The target was bacterial ribosome-binding factor A: MPSPIRLTRINDRFQQELSMMFARSEVRDPRVAGVTVTEVSVDREFSYAEIYVSAVEGITRSDEILKGLESATPFIRKYLSDRIELRSFPRLRFHWDVTPEKADRIEQIIAAIHADDKKKK

The starting binder was a nanobody, numbered sequentially along its chain: QVQLVESGGGLVQAEGSLRLSCLVSGDVKDNAILGWYRQAPGKQREFVARINSGGTARYADSVRGRFTISKDNSKKTLYLQMGSLQPEDTAVYYCRLPSGEPYWGQGTQVTVSS

Folding the sequences together gives this model.
Amino acid sequence: MPSPIRLTRINDRFQQELSMMFARSEVRDPRVAGVTVTEVSVDREFSYAEIYVSAVEGITRSDEILKGLESATPFIRKYLSDRIELRSFPRLRFHWDVTPEKADRIEQIIAAIHADDKKKK
Amino acid sequence: QVQLVESGGGLVQAEGSLRLSCLVSGDVKDNAILGWYRQAPGKQREFVARINSGGTARYADSVRGRFTISKDNSKKTLYLQMGSLQPEDTAVYYCRLPSGEPYWGQGTQVTVSS
């Protein structure tokens, strides 16, 4: 049974590798464009990895992104298993992060990113 | 499917402490991420803290260093230990899953007097 400290390292490594994978556009499905990984939680039995995502466009893109991630799951799982050594590799489940406060913080980041696209007041 | 019942709120003086509890029932997996949110009068609900399967906690900047989230899987209970409370922490506090449909129970009222 992995310790809480080992689970923390695994969760962080999943998030790191997933974030890099999306930043490099390794997933070719255009439905996942702009996706951000916000949290990962792998169970102690390594049966499932719960992966929480969001995007700057907010909940309106959630169905599109989740369908793209579901379609790409075999690729994503292989990508991760090639880079993260575990005795048993978990199945992936993707969830939309509907946290209101997290949406507010993401919106602040979005506003900073989109400042180039909009005229200053 | 998942039921979350908050308790432990009350009236407290500034600089005081409270511990909130959230009893989790239903089909909640060990790898679920659980979080605390709050809504002050006249404001929208905001994120306070969350915790994942490894015990990694994340906090809103406004509560970092003062609040501690934890969970006890054997008791199916999520906790929020609140210290150095200030009047701006006055709010109704809610627990929920960040990925689920937005379901907000009754919450538990925390009132911090100056």

No measurements enter this account; every structure and every effect on binding is a computed prediction.

The first variant was P98R, in CDR3, where the proline only grazed target residues W96 to T99. Predicted binding was impaired. No reliable pose emerged to explain why, and the starting design remained the incumbent.

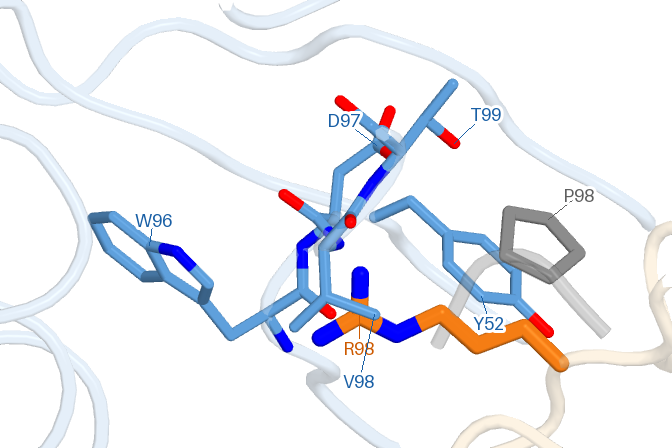
P98R laid onto the earlier pose near target W96 to T99, with the old side chain gray, the new one orange and target residues blue. Dashes in these pictures mark polar contacts in a single prediction; the text goes by what most predictions agree on, which may be fewer bonds.

Next, P98R was paired with K29R in CDR1, where the lysine lay against the target's like-charged R93. The incumbent was predicted to remain the better binder. R29 formed a salt bridge to target D43 and packed on Y48, while R98 lay against target Y52 and hydrogen-bonded to the W96 backbone. However, R29 stayed near target R93 and binder D30 now pressed against target D43, so repulsion may have offset the gains.

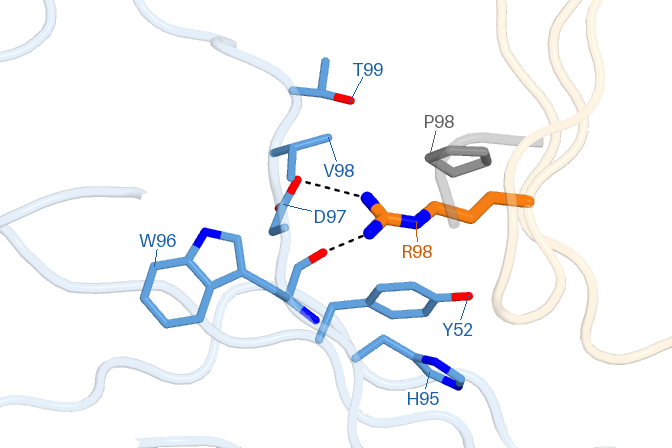
P98R near target Y52 and H95 to T99, with the old binder laid onto the new pose.

R58Y replaced a CDR2 arginine that formed a salt bridge with target E39. The prediction was that it weakened binding. There was no dependable pose, but losing a positive charge beside that carboxylate was a plausible cause.

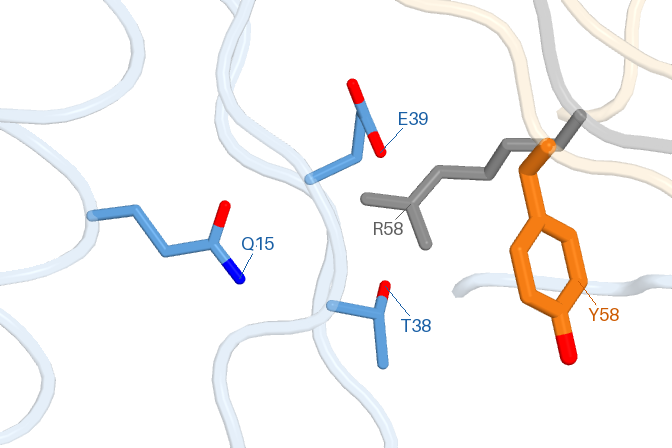
R58Y with target Q15, T38 and E39.

R50A, S53I and S99I came together. In CDR2, R50 had paired with target E39 and D97, and S53 had hydrogen-bonded to target N11, S41 and the V42 backbone; S99 in CDR3 had rested on target Y52 and H95. Computed binding strength shrank sharply, and the pose became uncertain. Stripping out so much polar anchoring probably hurt, though no single substitution could be blamed.

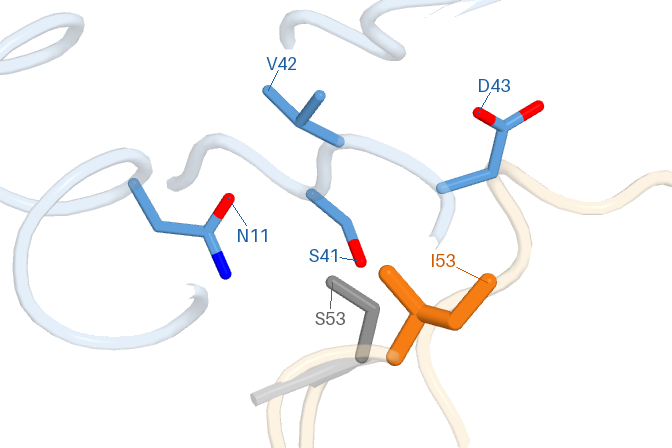
S53I laid onto the earlier pose, near target N11 and S41 to D43.

The next variant combined N52K, P98R and S99W. The binder's N52, in CDR2, had hydrogen-bonded to target E39 and the V40 backbone, while P98 and S99 lay near target D97 and Y52, respectively. According to the prediction, this variant held the target better, and it became the incumbent.

In a shifted pose, K52 kept the backbone bond and made a salt bridge with target E39. R98 packed on target Y52 and took over the pairing with D97 from binder R50, while W99 only brushed the target and framework F47 lost its contact. Matching cations to acidic side chains probably helped, but the credit belonged to the set, especially as P98R alone had fared worse.

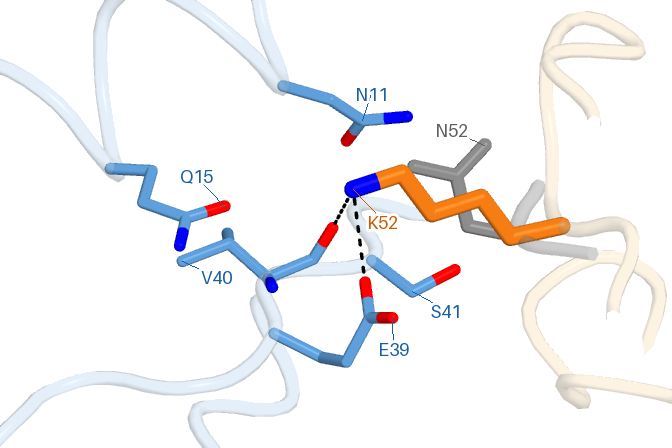
N52K with target N11, Q15 and E39 to S41.

S53R, R58Y and P102L followed. S53 still held its hydrogen bonds, R58 no longer had a steady partner, and P102 in CDR3 rested on target V98. The modelled variant looked like a far worse binder than the incumbent. No pose could be trusted, though an arginine seemed a poor fit for the serine's close polar contacts.

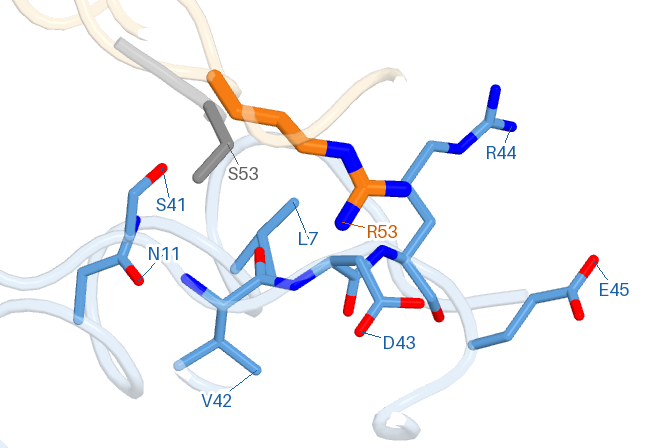
S53R laid onto the earlier pose, near target L7, N11 and S41 to E45.

N31W and G100I changed two residues that hydrogen-bonded through their backbones: N31 in CDR1 to target S41, while also packing on S41 and D43, and G100 in CDR3 to target Y52. Predicted binding was severely impaired, with no clear pose. Backbone bonds require a close approach, which either bulky replacement could have prevented.

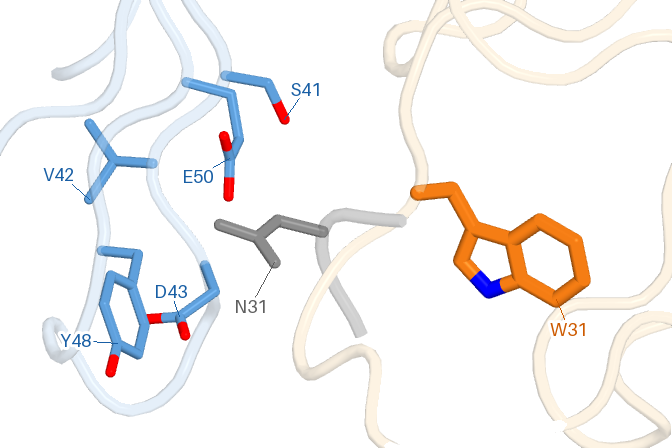
N31W with target S41 to D43, Y48 and E50.

K29R was then tried alone, the lysine now having no consistent target contact. The variant was predicted to roughly match the incumbent, which stayed. R29 formed salt bridges to target D43 and E45 and packed on Y48. Such exposed ion pairs may barely repay the cost of shedding water and ordering a long side chain.

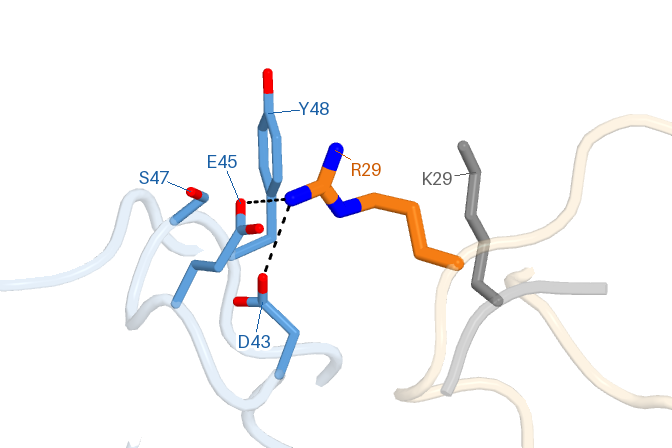
K29R with target D43, E45, S47 and Y48.

R58I removed the arginine that had lost its steady contact with the target. The calculation suggested that it weakened binding. I58 merely skimmed target E39, so direct contacts explained little. As with tyrosine here, the loss of longer-range attraction to an acidic surface may have mattered.

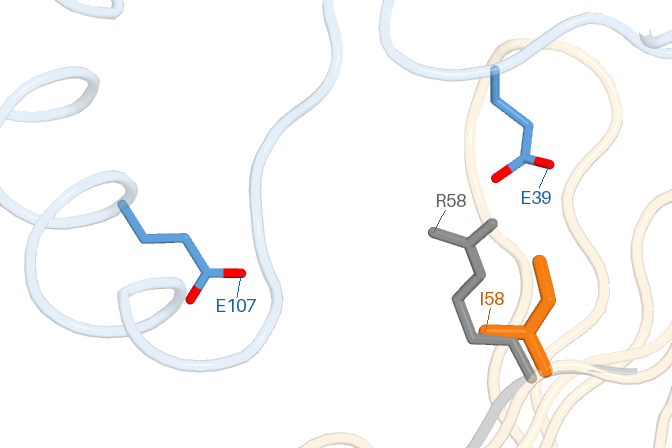
R58I with target E39 and E107.

G100S added a small side chain to the glycine whose backbone bonded to target Y52. Predicted binding strength fell. S100 bonded to target H95 instead, and the pose shifted, adding some packing but returning binder K29 to the vicinity of target R93. The loop seemed to depend on glycine's compactness or backbone freedom.

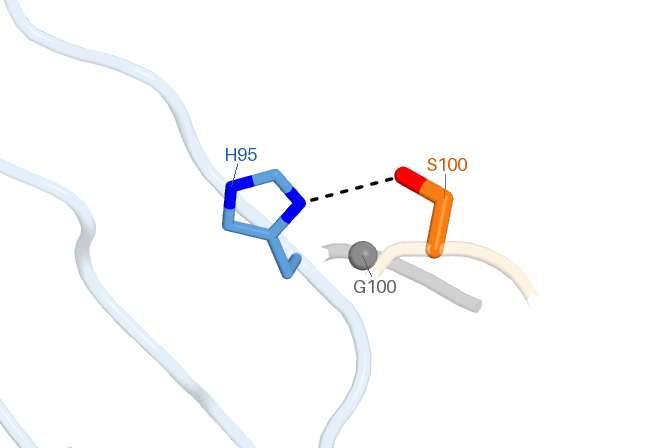
G100S near target H95, with the old binder laid onto the new pose.

N31I, G54I and W99T were tested together. N31 lay on target S41 and D43, G54 in CDR2 made a backbone bond to the helical target residue T8, and W99 lightly touched target E50, Y52 and R93. According to the prediction, the binder became much worse at holding the target. Without a credible pose, crowding by the branched isoleucines was only a suspicion.

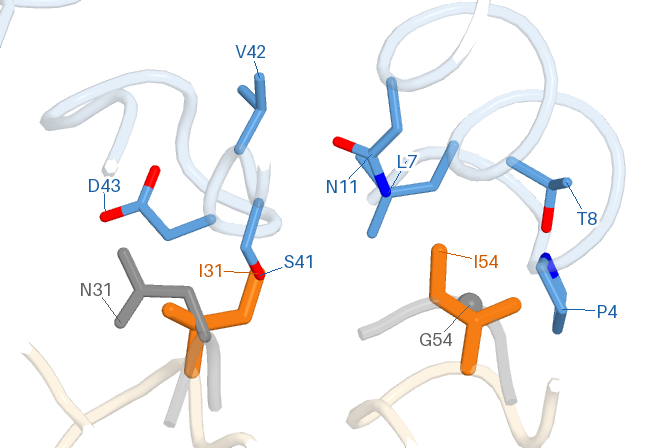
N31I and G54I with target P4, L7, T8, N11 and S41 to D43.

Then came D30G, G54L and G100P. D30 in CDR1 had packed on target D43 and R44, bonding to the latter's backbone, and the glycines had bonded to target T8 and Y52. In the model this looked like a far poorer binder, with no settled pose. Leucine adds bulk and proline lacks a backbone NH, so either could have disrupted a close contact.

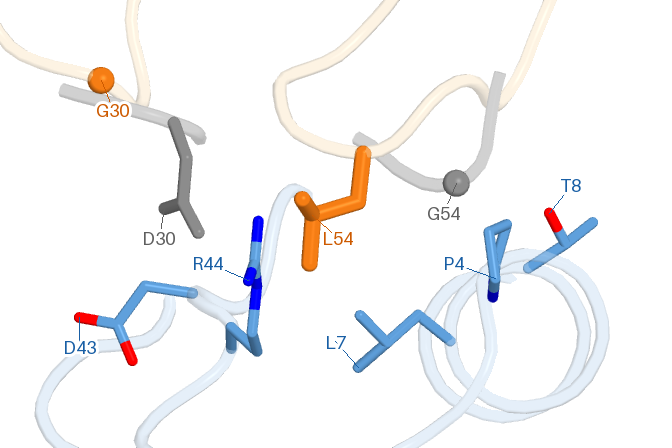
G54L and D30G with target P4, L7, T8, D43 and R44.

S53F, R98N and W99K altered the serine bonded to target N11, S41 and V42, the arginine paired with target D97, and the loosely engaged tryptophan. Computed binding was heavily impaired. In a shifted pose, F53 packed on target P4, L7 and R44 but made none of the serine's bonds. N98 kept the contact with target Y52 without the salt bridge, K99 hardly engaged, and binder T56 lost its bond to target T8. Added packing apparently could not replace the polar contacts.

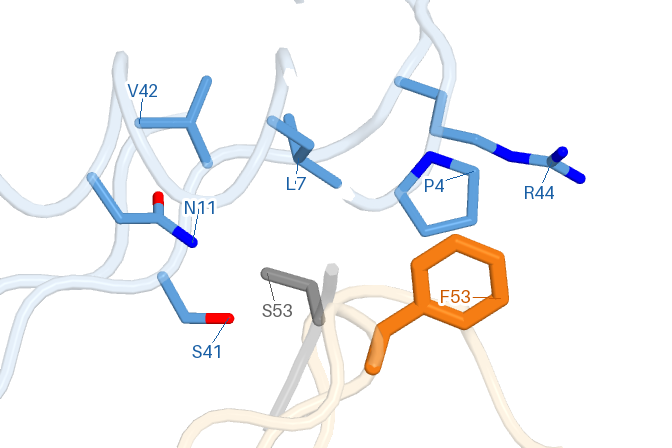
S53F with target P4, L7, N11, S41, V42 and R44.

K52Y and R98N removed the cations paired with target E39 and D97. The incumbent was predicted to remain much the better binder. The variant had no convincing pose, consistent with at least one of these salt bridges being important.

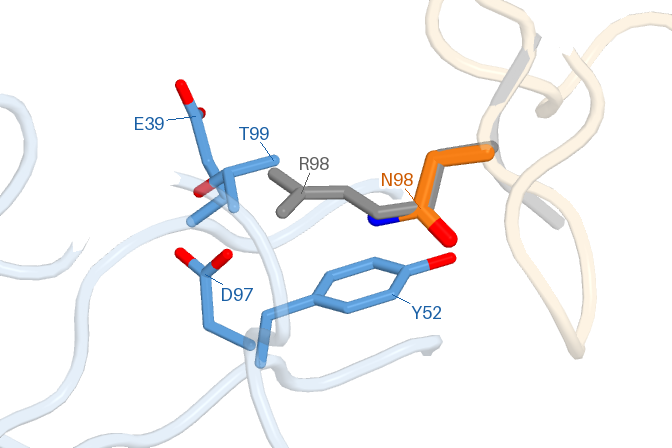
R98N laid onto the earlier pose, near target E39, Y52, D97 and T99.

S53A, R98K and G100A were conservative changes to the serine bonded around target S41, the arginine on target Y52 and D97, and the glycine bonded to that same tyrosine. The prediction was that they greatly weakened binding, and the pose was unresolved. Keeping similar size or charge seemed insufficient: the hydroxyl, the flat guanidinium or the bare glycine might each have been needed.

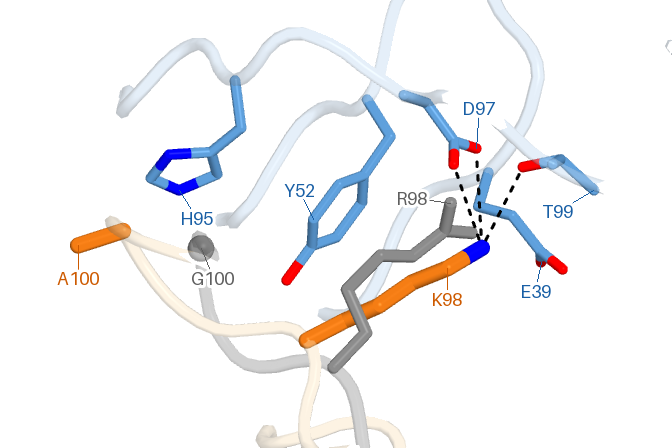
R98K and G100A with target E39, Y52, H95, D97 and T99.

T56S and P102S changed the CDR2 threonine that hydrogen-bonded to target T8 and the proline resting on target V98. Predicted binding strength grew markedly, and this variant became the incumbent.

S56 simply packed on target T8, and S102 had no steady partner. The pose shifted, however, bringing the binder's framework Y37 and Q44 onto target P100 and E101, respectively, and its CDR3 R96 into a salt bridge with target D97. Removing the proline may have let CDR3 settle differently, though neither substitution was tested alone.

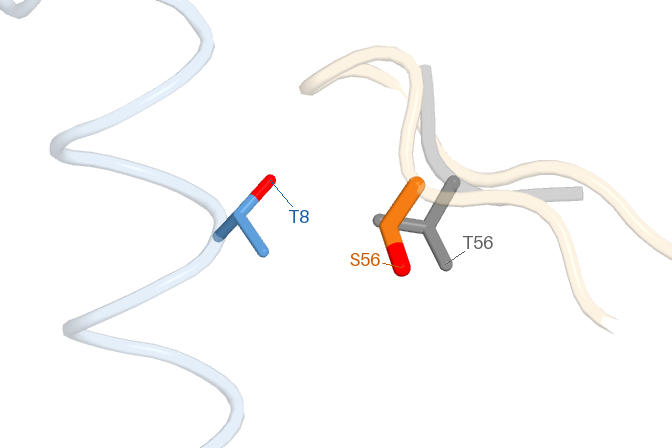
T56S with target T8.

D30N neutralized an aspartate that, in this pose, packed on target R44 and formed a salt bridge with it. According to the prediction, the binder held the target better, and the substitution was carried forward. N30 packed on target D43 and R44 and hydrogen-bonded to E45 and the R44 backbone. With two acids flanking that arginine, a neutral amide probably suited the loop better than another negative charge.

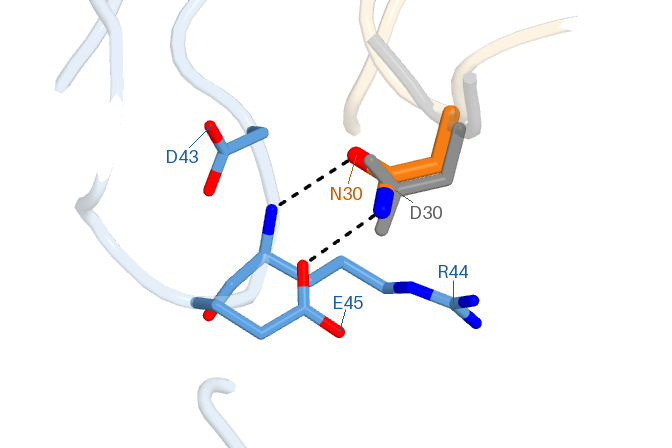
D30N with target D43, R44 and E45.

S53M replaced the serine that now packed on target L7 as well as bonding to N11, S41 and V42. The modelled variant looked like a worse binder than the incumbent. M53 found no lasting contact, and neighbouring G54 lost its bond to target T8. This lone substitution supported the idea that the site needed a small hydroxyl-bearing residue.

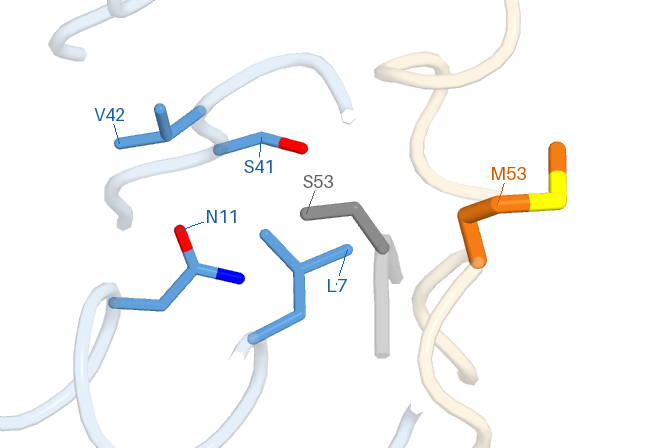
S53M with target L7, N11, S41 and V42.

R98D, W99S and S102G all fell in CDR3, where R98 engaged target Y52 and D97, W99 made only glancing contact, and S102 had no regular partner. Predicted binding was badly impaired, with no reliable pose. Placing an aspartate opposite target D97 was the likeliest cause, although it was not isolated.

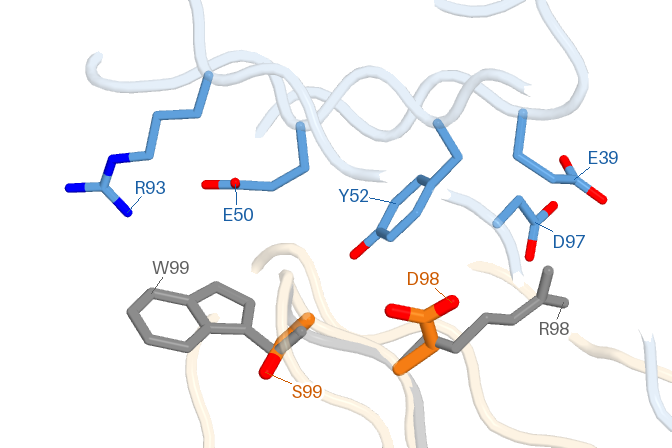
R98D and W99S laid onto the earlier pose, near target E39, E50, Y52, R93 and D97.

The best design overall carried D30N, N52K, T56S, P98R, S99W and P102S. It had a confidently modelled interface and was predicted to bind far better than the start: QVQLVESGGGLVQAEGSLRLSCLVSGDVKNNAILGWYRQAPGKQREFVARIKSGGSARYADSVRGRFTISKDNSKKTLYLQMGSLQPEDTAVYYCRLRWGESYWGQGTQVTVSS

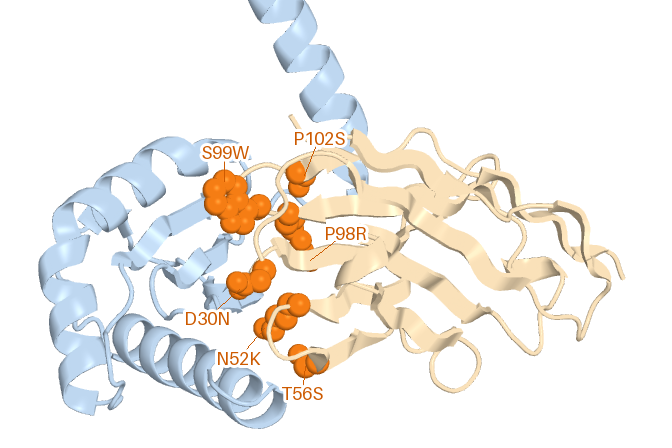
The final complex, with the target pale blue, the binder pale orange and side chains that differ from the start as orange spheres.

The predictions favored a binder that met the target's E39 and D97 with positive charge: R50 and K52 for the first, and R96 and R98 for the second, with R98 also lying on target Y52. They favored keeping binder R58 too, even without a steady partner. Around target T8, N11 and the strand at S41, they preferred small residues able to hydrogen-bond at close range, namely binder N31, S53 and G54, and likewise G100 beside target Y52. The target's D43 to E45 loop was better served by a neutral amide than an acid at binder position 30.

Packing came from binder I33 against target E39, S41 and Y52, and from framework Y37, Q44 and R45 against target P100 and E101, a contact that broadened when positions 56 and 102 both became serine. The predictions argued against bulk at binder positions 31, 53 and 54, any side chain at 100, and loss of the cations facing the target's acids, although several of these lessons rested on combined substitutions. Extra salt bridges at the edge, as from binder position 29, brought no predicted gain.